# Mutating a nanobody against an actinomycete PE domain-containing protein

The target was a PE domain-containing protein from Actinomycetes.

Target sequence: MHSAGPGGYRFEPGTVAALISRWEDVLHGLQSDQKVQEMALASAQPPSPDPPAVEQARLVQASLQRCIDHNVSMQRQAYAYINALKKATGTYTQHDAEVADALGKVNPGNSAPGGIYQ

Starting nanobody, numbered sequentially rather than by an antibody scheme: QVQLQESGGGLVQPGGSLRLSCAASGDIFRIYDTGWYRQAPGHQRELVAVKRYYGRDLYTESVKGRFTISRDNARKMVYLQMNSLKPEDTAVYYCNADVYLRDGGTYEFYNYWGQGTQVTVSS

Structure prediction before any mutation:
């Protein structure tokens, strides 16, 4: 229990660390969901060589790729928030900077160069 | 830091079974997804099975019903039970883990791969 003594109120140690940890769990969930999406994309093959079946499969694949791109965009947003908290508390590392740089280079339709998944 | 060590690969006849094991060692705070990937000569590495931290386990379509992934938290082990093996399951199998390591006053995510273990199913 922190009590107010002369000089005011004190925050609990580790409160920002707990917030960072909860957001890192969110980020991991997005990364794990990306594995589901990528497996679905790999499985979205045409049922036959007929041109209509091939075209339908291509449209499904394009839709799945857009879902993956959106997921990666959400991962970048989560990383930015986590990194702002780490910078504010002095716990931002070179590894964090390298990951942020890699995610910042991802464009629609491209994969991150190398990351936690790779 | 962290090491993943696979074992249990080998030569087996079609219809046979193998159990792959992956032992994680090192100063790990938390393990998230763990899993198995495989790569046959001339092919890209593919996901086989993933034990998800959140949600249900994942299996590639060709192994559903034949392979089962499991995890022993007390021993820090991940297993892949492979039943009804087929020649097309022949590949090098790699263990993979998403881990959370302490660095300074916070934690960082890393992804680690094992060295691989050969599984050969002879026709």
């Amino acid at each position: 229990m922190h009590s107010a003594g002369p000089g005011g109120y004190r925050f609990e140690p580790g409160t920002v660390a707990a917030l960072i940890s909860r957001w890192e769990d969110v980020l991991h969930g997005l990364q794990s969901d990306q594995k589901v999406q990528e497996m679905a994309l790999a499985s979205a093959q045409p049922p036959s060589p007929d041109p209509p079946a091939v075209e339908q499969a291509r449209l499904v694949q394009a839709s799945l790729q857009r879902c993956i791109d959106h997921n990666v965009s959400m991962q970048r947003q989560a990383y930015a928030y986590i990194n702002a908290l780490k910078k504010a508390t002095g716990t931002y590392t070179q590894h964090d900077a390298e990951v942020a740089d890699a995610l910042g280079k991802v464009n629609p339709g491209n994969s991150a160069p190398g990351g936690i998944y790779q | 830091q962290v090491q993943l060590q696979e074992s249990g690969g080998g030569l087996v006849q079609p219809g046979g079974s193998l159990r792959l094991s992956c032992a994680a060692s090192g100063d790990i705070f938390r393990i998230y997804d763990t899993g198995w990937y495989r790569q046959a000569p001339g092919h890209q590495r593919e996901l086989v099975a993933v034990k998800r931290y959140y949600g249900r386990d994942l299996y590639t379509e060709s192994v559903k019903g034949r392979f089962t992934i499991s995890r022993d938290n007390a021993r820090k082990m991940v297993y892949l039970q492979m039943n009804s093996l087929k020649p097309e399951d022949t590949a090098v199998y790699y263990c993979n883990a998403d881990v959370y390591l302490r660095d300074g006053g916070t934690y960082e995510f890393y992804n680690y791969w094992g060295q691989g273990t050969q599984v050969t199913v002879s026709s």

Every structure and every change in binding described here came from computation, not measurement.

## Variant 1: F109S

Phe109, in the nanobody's CDR3, lay against target His28 and made a backbone hydrogen bond to target His95. As a result of F109S, predicted affinity increased, and this variant became the template, the best design so far and the basis for further mutations.

Ser109 kept the backbone bond and added hydrogen bonds to target Glu24 and His28, while binder Arg30 gained one to target Ser21. A small hydroxyl probably suited this polar patch better than a ring unable to form such bonds.

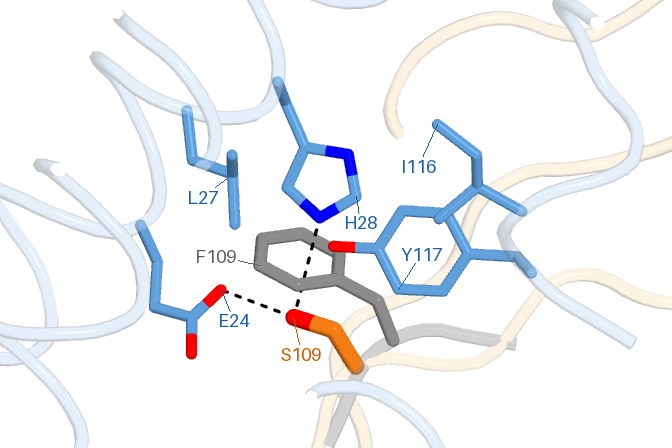
F109S beside target Glu24, Leu27, His28, Ile116 and Tyr117, with the old side chain gray, the new one orange and target residues blue. Only one of the repeated predictions is pictured each time, with dashes for its possible hydrogen bonds; only those that persist from model to model count as bonds in the text.

## Variant 2: S109G

S109G removed the side chain that bonded to target Glu24 and His28. The binder bearing it was predicted to engage the target less tightly than the template did, so serine stayed.

Gly109 only grazed target His95 and Gly114, the nanobody shifted, and its Arg30 lost the bond to target Ser21. Serine's advantage therefore seemed to involve its hydroxyl, beyond mere smallness, though glycine may also have loosened the loop.

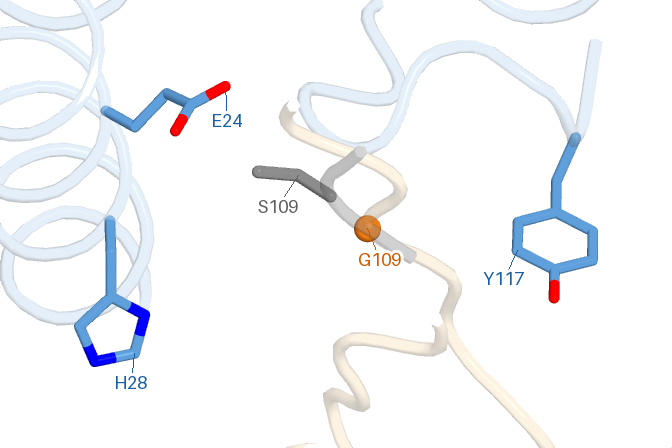
S109G with target Glu24, His28 and Tyr117.

## Variant 3: Y110F

Y110F took the hydroxyl off a CDR3 tyrosine that rested on target His95. Of the template and this variant, neither was computed to be the better binder, and Tyr110 was retained.

Phe110 rested on the same histidine, suggesting that the ring made the contact and the hydroxyl added little.

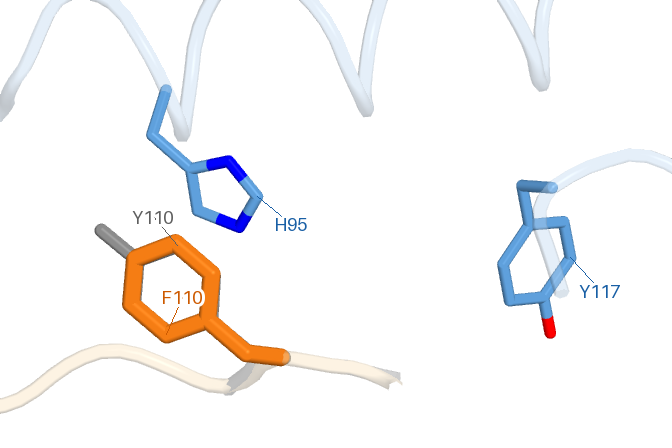
Y110F with target His95 and Tyr117.

## Variant 4: G105I

Gly105 in CDR3 had no consistent contact with the target. Given G105I, the nanobody was expected to bind about as before, and the template was unchanged.

Ile105 did reach target Thr91. That contact was perhaps too peripheral to matter: touching more of a target need not improve binding.

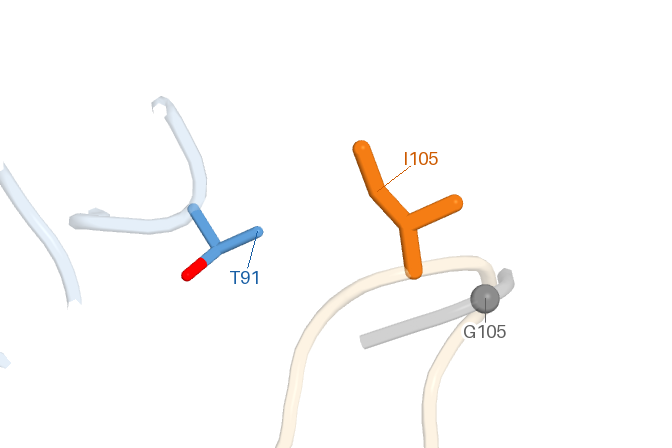
G105I with target Thr91.

## Variant 5: L58P

L58P replaced a CDR2 leucine nestled against target Lys35, Val36 and Met39. The bottom line was much poorer predicted binding, and the mutation was dropped.

Pro58 touched only Met39. The nanobody moved, losing its Arg30 bond to target Ser21 and its Tyr32 packing against target Asp25. Proline probably covered this largely nonpolar patch poorly, and its ring may have distorted the backbone.

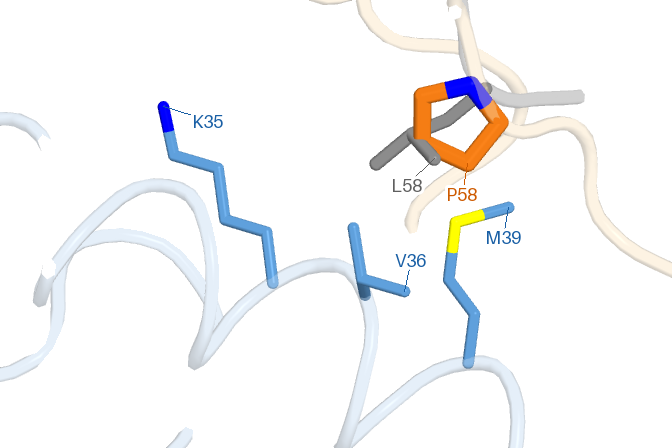
L58P with target Lys35, Val36 and Met39.

## Variant 6: D98L

Asp98 in CDR3 formed a salt bridge with target Lys35 and leaned on target His28. The change was D98L; the modelled effect was a far looser hold on the target. The template kept aspartate.

The variant could not be placed reliably on the target, so its contacts were unknown. Leucine resembles aspartate in branching but is uncharged, making loss of the salt bridge a likely cause.

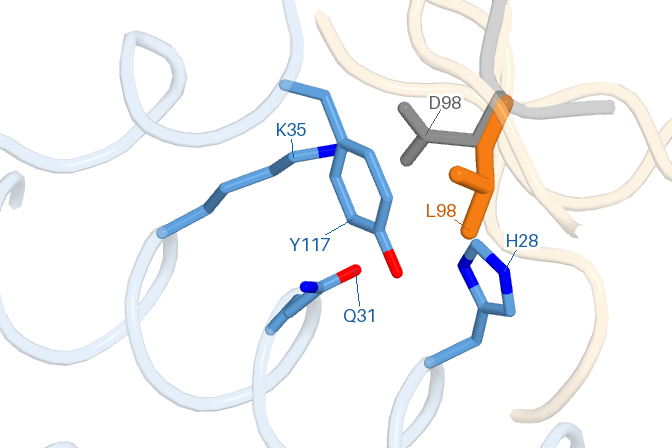
D98L overlaid on the template's pose, with target His28, Gln31, Lys35 and Tyr117.

## Variant 7: D33G

The binder's Asp33, in CDR1, also paired with target Lys35 and hydrogen-bonded to target Ser32. With D33G, predicted affinity fell sharply, and the variant was set aside.

No dependable binding arrangement emerged. Glycine could supply neither side-chain interaction, and the result suggested that one aspartate near Lys35 could not cover for the other.

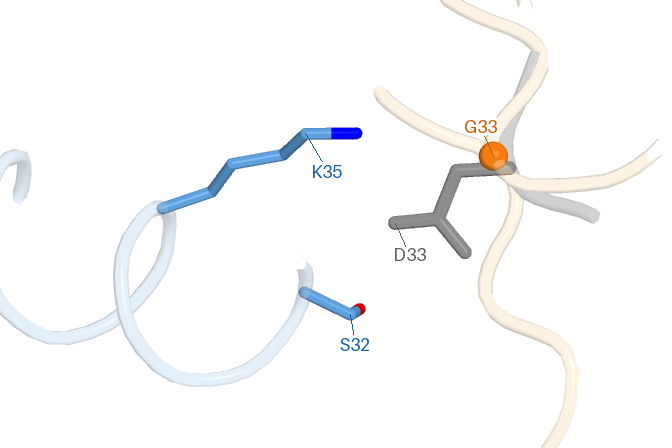
D33G overlaid on the template's pose, with target Ser32 and Lys35.

## Variant 8: E108S

Glu108 in CDR3 hydrogen-bonded to target Thr93 and lay against Thr93 and His95, with its charge close to target Asp96. The binder bearing E108S was predicted to engage the target more tightly than the template did, and took its place.

Ser108 exchanged those contacts for a hydrogen bond to target Lys86. Relief of repulsion between the two carboxylates plausibly outweighed the lost packing, perhaps helped by the new bond.

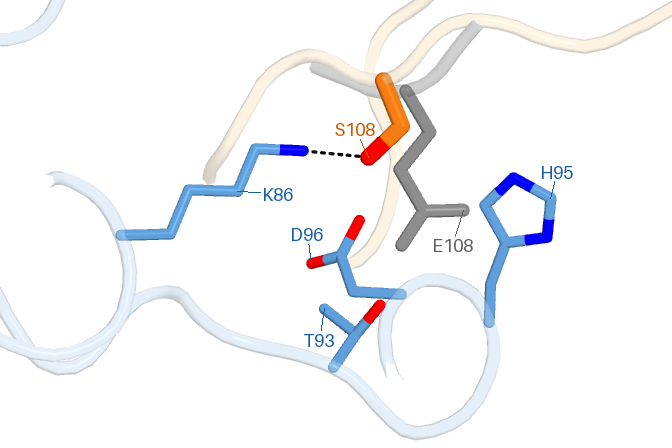
E108S with target Lys86, Thr93, His95 and Asp96.

## Variant 9: D98E

D98E lengthened the binder's aspartate at target His28 and Lys35 by one methylene while preserving its charge. Of the two designs, the better predicted binder was the template, by a wide margin, and it stayed.

The variant's placement was too uncertain to assign contacts. Since both leucine and glutamate fared badly, the site apparently needed a negative charge at aspartate's particular reach.

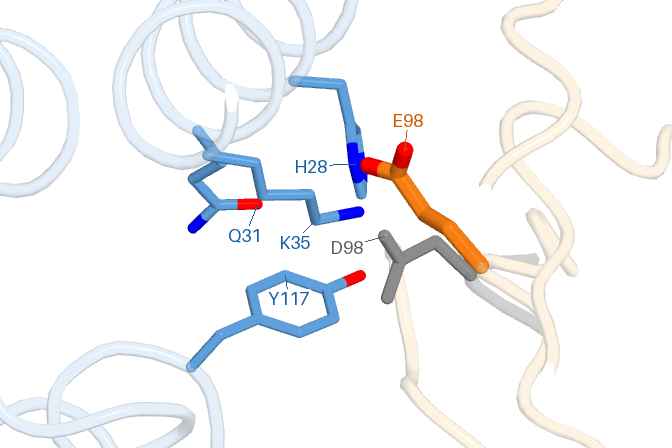
D98E overlaid on the template's pose, with target His28, Gln31, Lys35 and Tyr117.

## Variant 10: Y53L

In the template, Tyr53 of CDR2 only brushed target Asp25. Given Y53L, the nanobody was expected to bind much the same, so the mutation was not carried forward.

Leu53 met target Pro6 and Gly7. Binder Phe29 gained packing against target Tyr9 and Arg10 and a backbone-to-backbone hydrogen bond with Tyr9, while binder Tyr100 left target Ser21. The contacts did not explain why these additions brought no net benefit.

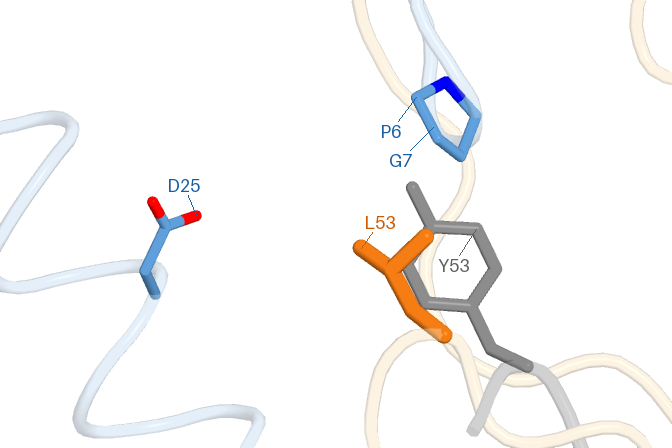
Y53L with target Pro6, Gly7 and Asp25.

## Variant 11: Y32I

Tyr32 in CDR1 hydrogen-bonded to target Asp25 and lay across Asp25 and His28. For Y32I, the computed verdict was much poorer binding, and tyrosine remained.

Ile32 retained only the His28 contact. Binder Tyr54 gained packing and a hydrogen bond at target Gly29, but binder Arg30 and Tyr100 lost their contacts with target Ser21, and Ser109 its bond to target Glu24. The long, hydroxyl-tipped ring probably both engaged Asp25 and steadied its neighbors.

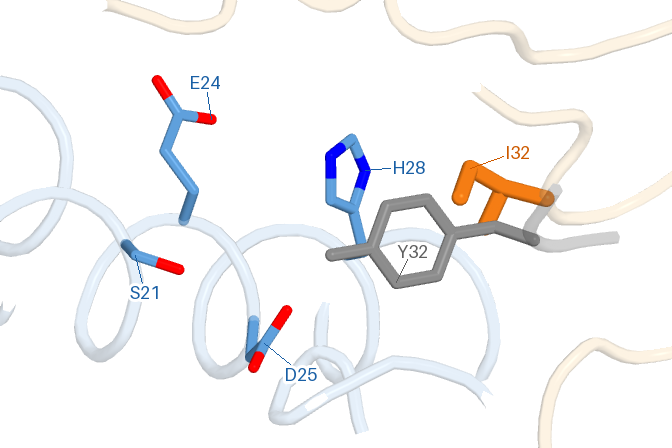
Y32I with target Ser21, Glu24, Asp25 and His28.

## Variant 12: R52H

Arg52 in CDR2 formed a salt bridge with the target's Asp33 and pressed against its Val36. The change was R52H, and the predicted hold became far looser. Arginine was kept.

The modelling yielded no trustworthy complex. Histidine, shorter and mostly neutral at physiological pH, presumably could not sustain the salt bridge.

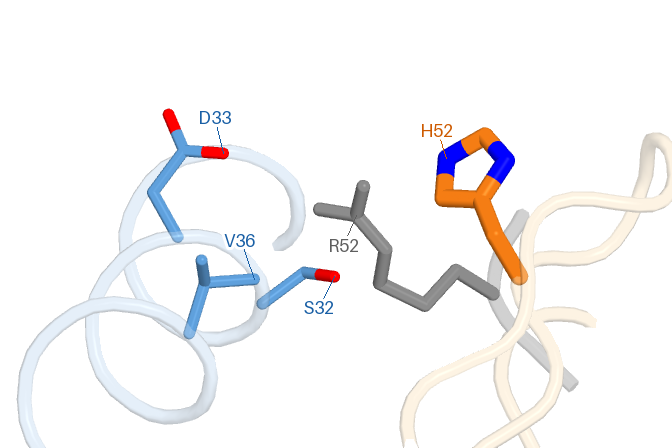
R52H overlaid on the template's pose, with target Ser32, Asp33 and Val36.

## Variant 13: Y32S

Y32S put a small hydroxyl-bearing residue in place of the binder tyrosine that spanned target Asp25 and His28. As a result, computed affinity decreased greatly, and the template stood.

Binder Ser32 hydrogen-bonded to His28, and the nanobody shifted. Its Val50 met target Lys35, while its Tyr100 and Tyr110 bonded to target Asp25 and Asp96, respectively. Yet the same contacts with target Ser21 and Glu24 vanished as with isoleucine. A hydroxyl without the ring's reach and bulk appeared insufficient.

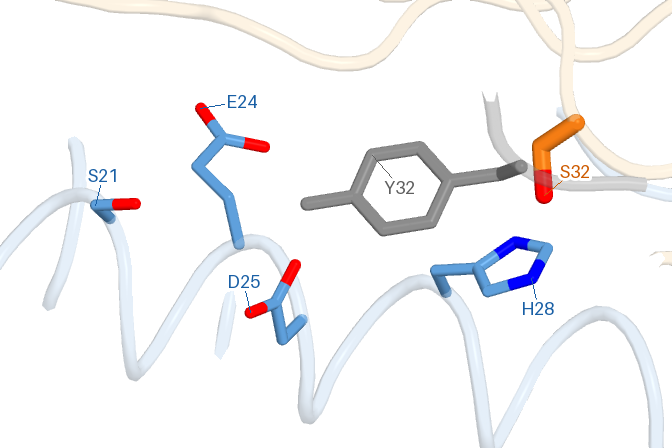
Y32S with target Ser21, Glu24, Asp25 and His28.

## Variant 14: T106V

Thr106 in CDR3 sat against target Thr91, and T106V swapped its hydroxyl for a methyl group. This variant was modelled as engaging the target more tightly than the template did, and became the new template.

Val106 contacted both Thr91 and Thr93 of the target, so a nonpolar side chain of similar shape probably packed better there. Binder Ser108 lost its bond to target Lys86, hinting that E108S had helped mainly by removing a charge.

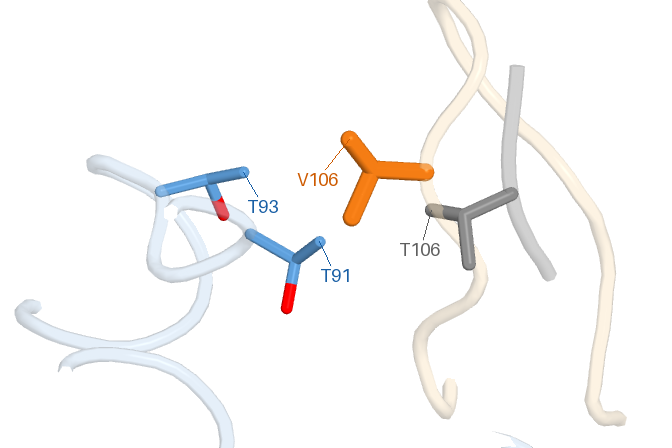
T106V with target Thr91 and Thr93.

## Variant 15: L58F

L58F placed an aromatic ring where the binder's leucine met target Lys35, Val36 and Met39. Between template and variant, the predictions strongly preferred the template, which was retained.

Phe58 kept Val36 and Met39 but lost Lys35. Binder Tyr37 also parted from target Pro113, and binder Ser109 and Asn111 from target Tyr117. Taken with proline, this suggested that leucine's shape mattered and that hydrophobicity alone was not enough.

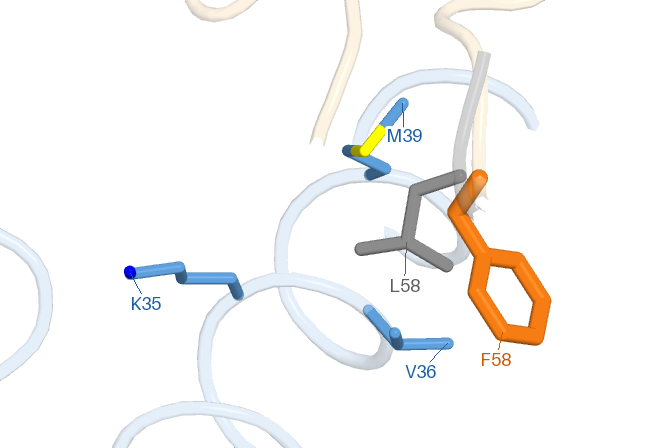
L58F with target Lys35, Val36 and Met39.

## Variant 16: Y54R

Tyr54 in CDR2 made only glancing contact with target Asp25 and Ser32. Given Y54R, the nanobody was expected to bind about equally well, and the mutation was not adopted.

Arg54 formed a salt bridge with Asp25, while binder Tyr37 lost contact with target Pro113. Asp25 already had partners in binder Arg30 and Tyr32, so another may have done little beyond repaying the cost of shedding water.

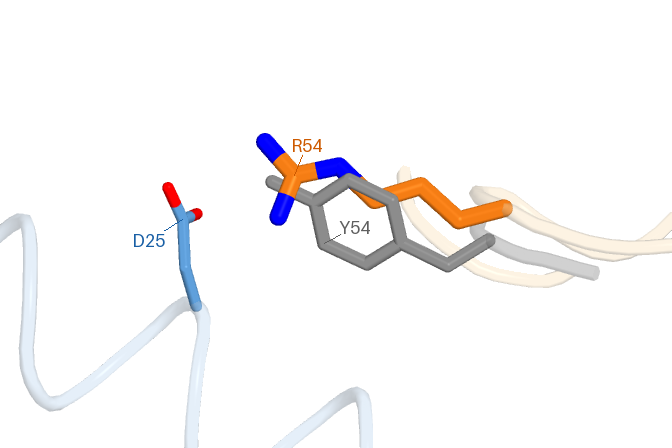
Y54R with target Asp25.

## Variant 17: D98L

D98L was now made on the template that included Ser108 and Val106, where Asp98 still touched target His28 and paired with target Lys35. The bottom line was again much poorer predicted binding, and aspartate stayed.

This time contacts could be assigned: Leu98 lay against His28 without a salt bridge, and binder Ser109 lost contact with target Tyr117. Packing apparently could not substitute for the charge pair.

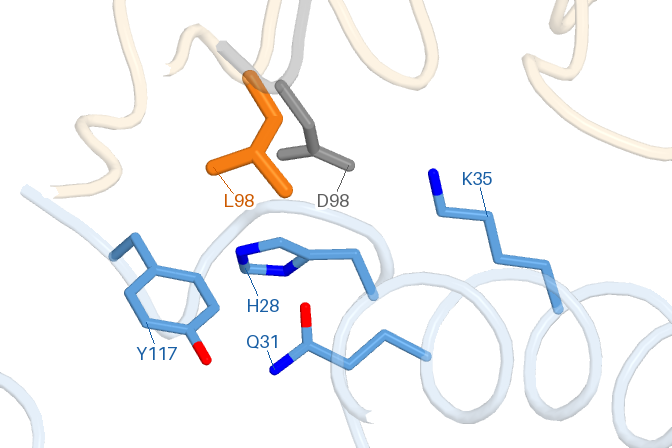
D98L with target His28, Gln31, Lys35 and Tyr117.

## The design with T106V, E108S and F109S

The best design overall was variant 14, which carried these three CDR3 mutations. It was predicted to bind far better than the starting nanobody, and its interface was modelled with confidence.

Final sequence: QVQLQESGGGLVQPGGSLRLSCAASGDIFRIYDTGWYRQAPGHQRELVAVKRYYGRDLYTESVKGRFTISRDNARKMVYLQMNSLKPEDTAVYYCNADVYLRDGGVYSSYNYWGQGTQVTVSS

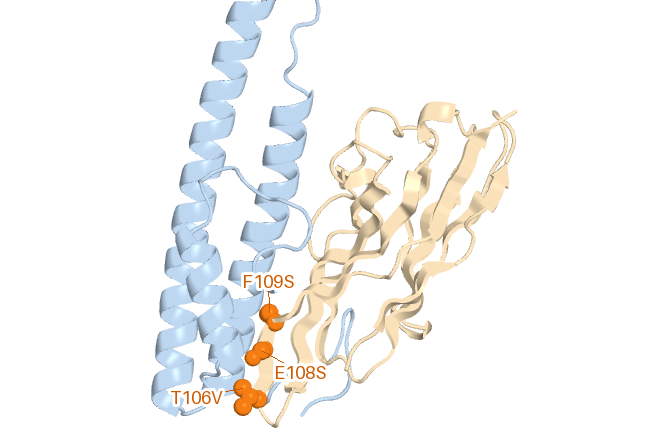
The whole final complex, with the target pale blue, the binder pale orange and the side chains changed by T106V, E108S and F109S as orange spheres.

## What this target wanted from a binder

Along the target's helical face, the predictions favored closely fitted side chains. Binder Asp33 and Asp98 supplied short carboxylates for target Lys35, and binder Arg52 a long cation for target Asp33. Binder Tyr32 offered a ring and hydroxyl to target Asp25 and His28, while binder Leu58 fitted its branched aliphatic chain against target Lys35, Val36 and Met39. These positions appeared to carry the interface, since every replacement tried there brought a large predicted loss.

In CDR3, the predictions favored a small hydrogen-bonding residue at 109 for target Glu24 and His28, a small neutral one at 108 in place of an acid near target Asp96, and a compact nonpolar one at 106 against target Thr91 and Thr93. Binder positions 53, 54, 105 and 110 each tolerated the one substitution tried, without benefit.

The predictions argued against breaking the salt bridges to target Lys35 and Asp33, placing negative charge near target Asp96, or reducing binder position 109 to glycine. They also disfavored changes of length or shape at the closely fitted positions, even ones as seemingly conservative as D98E and L58F.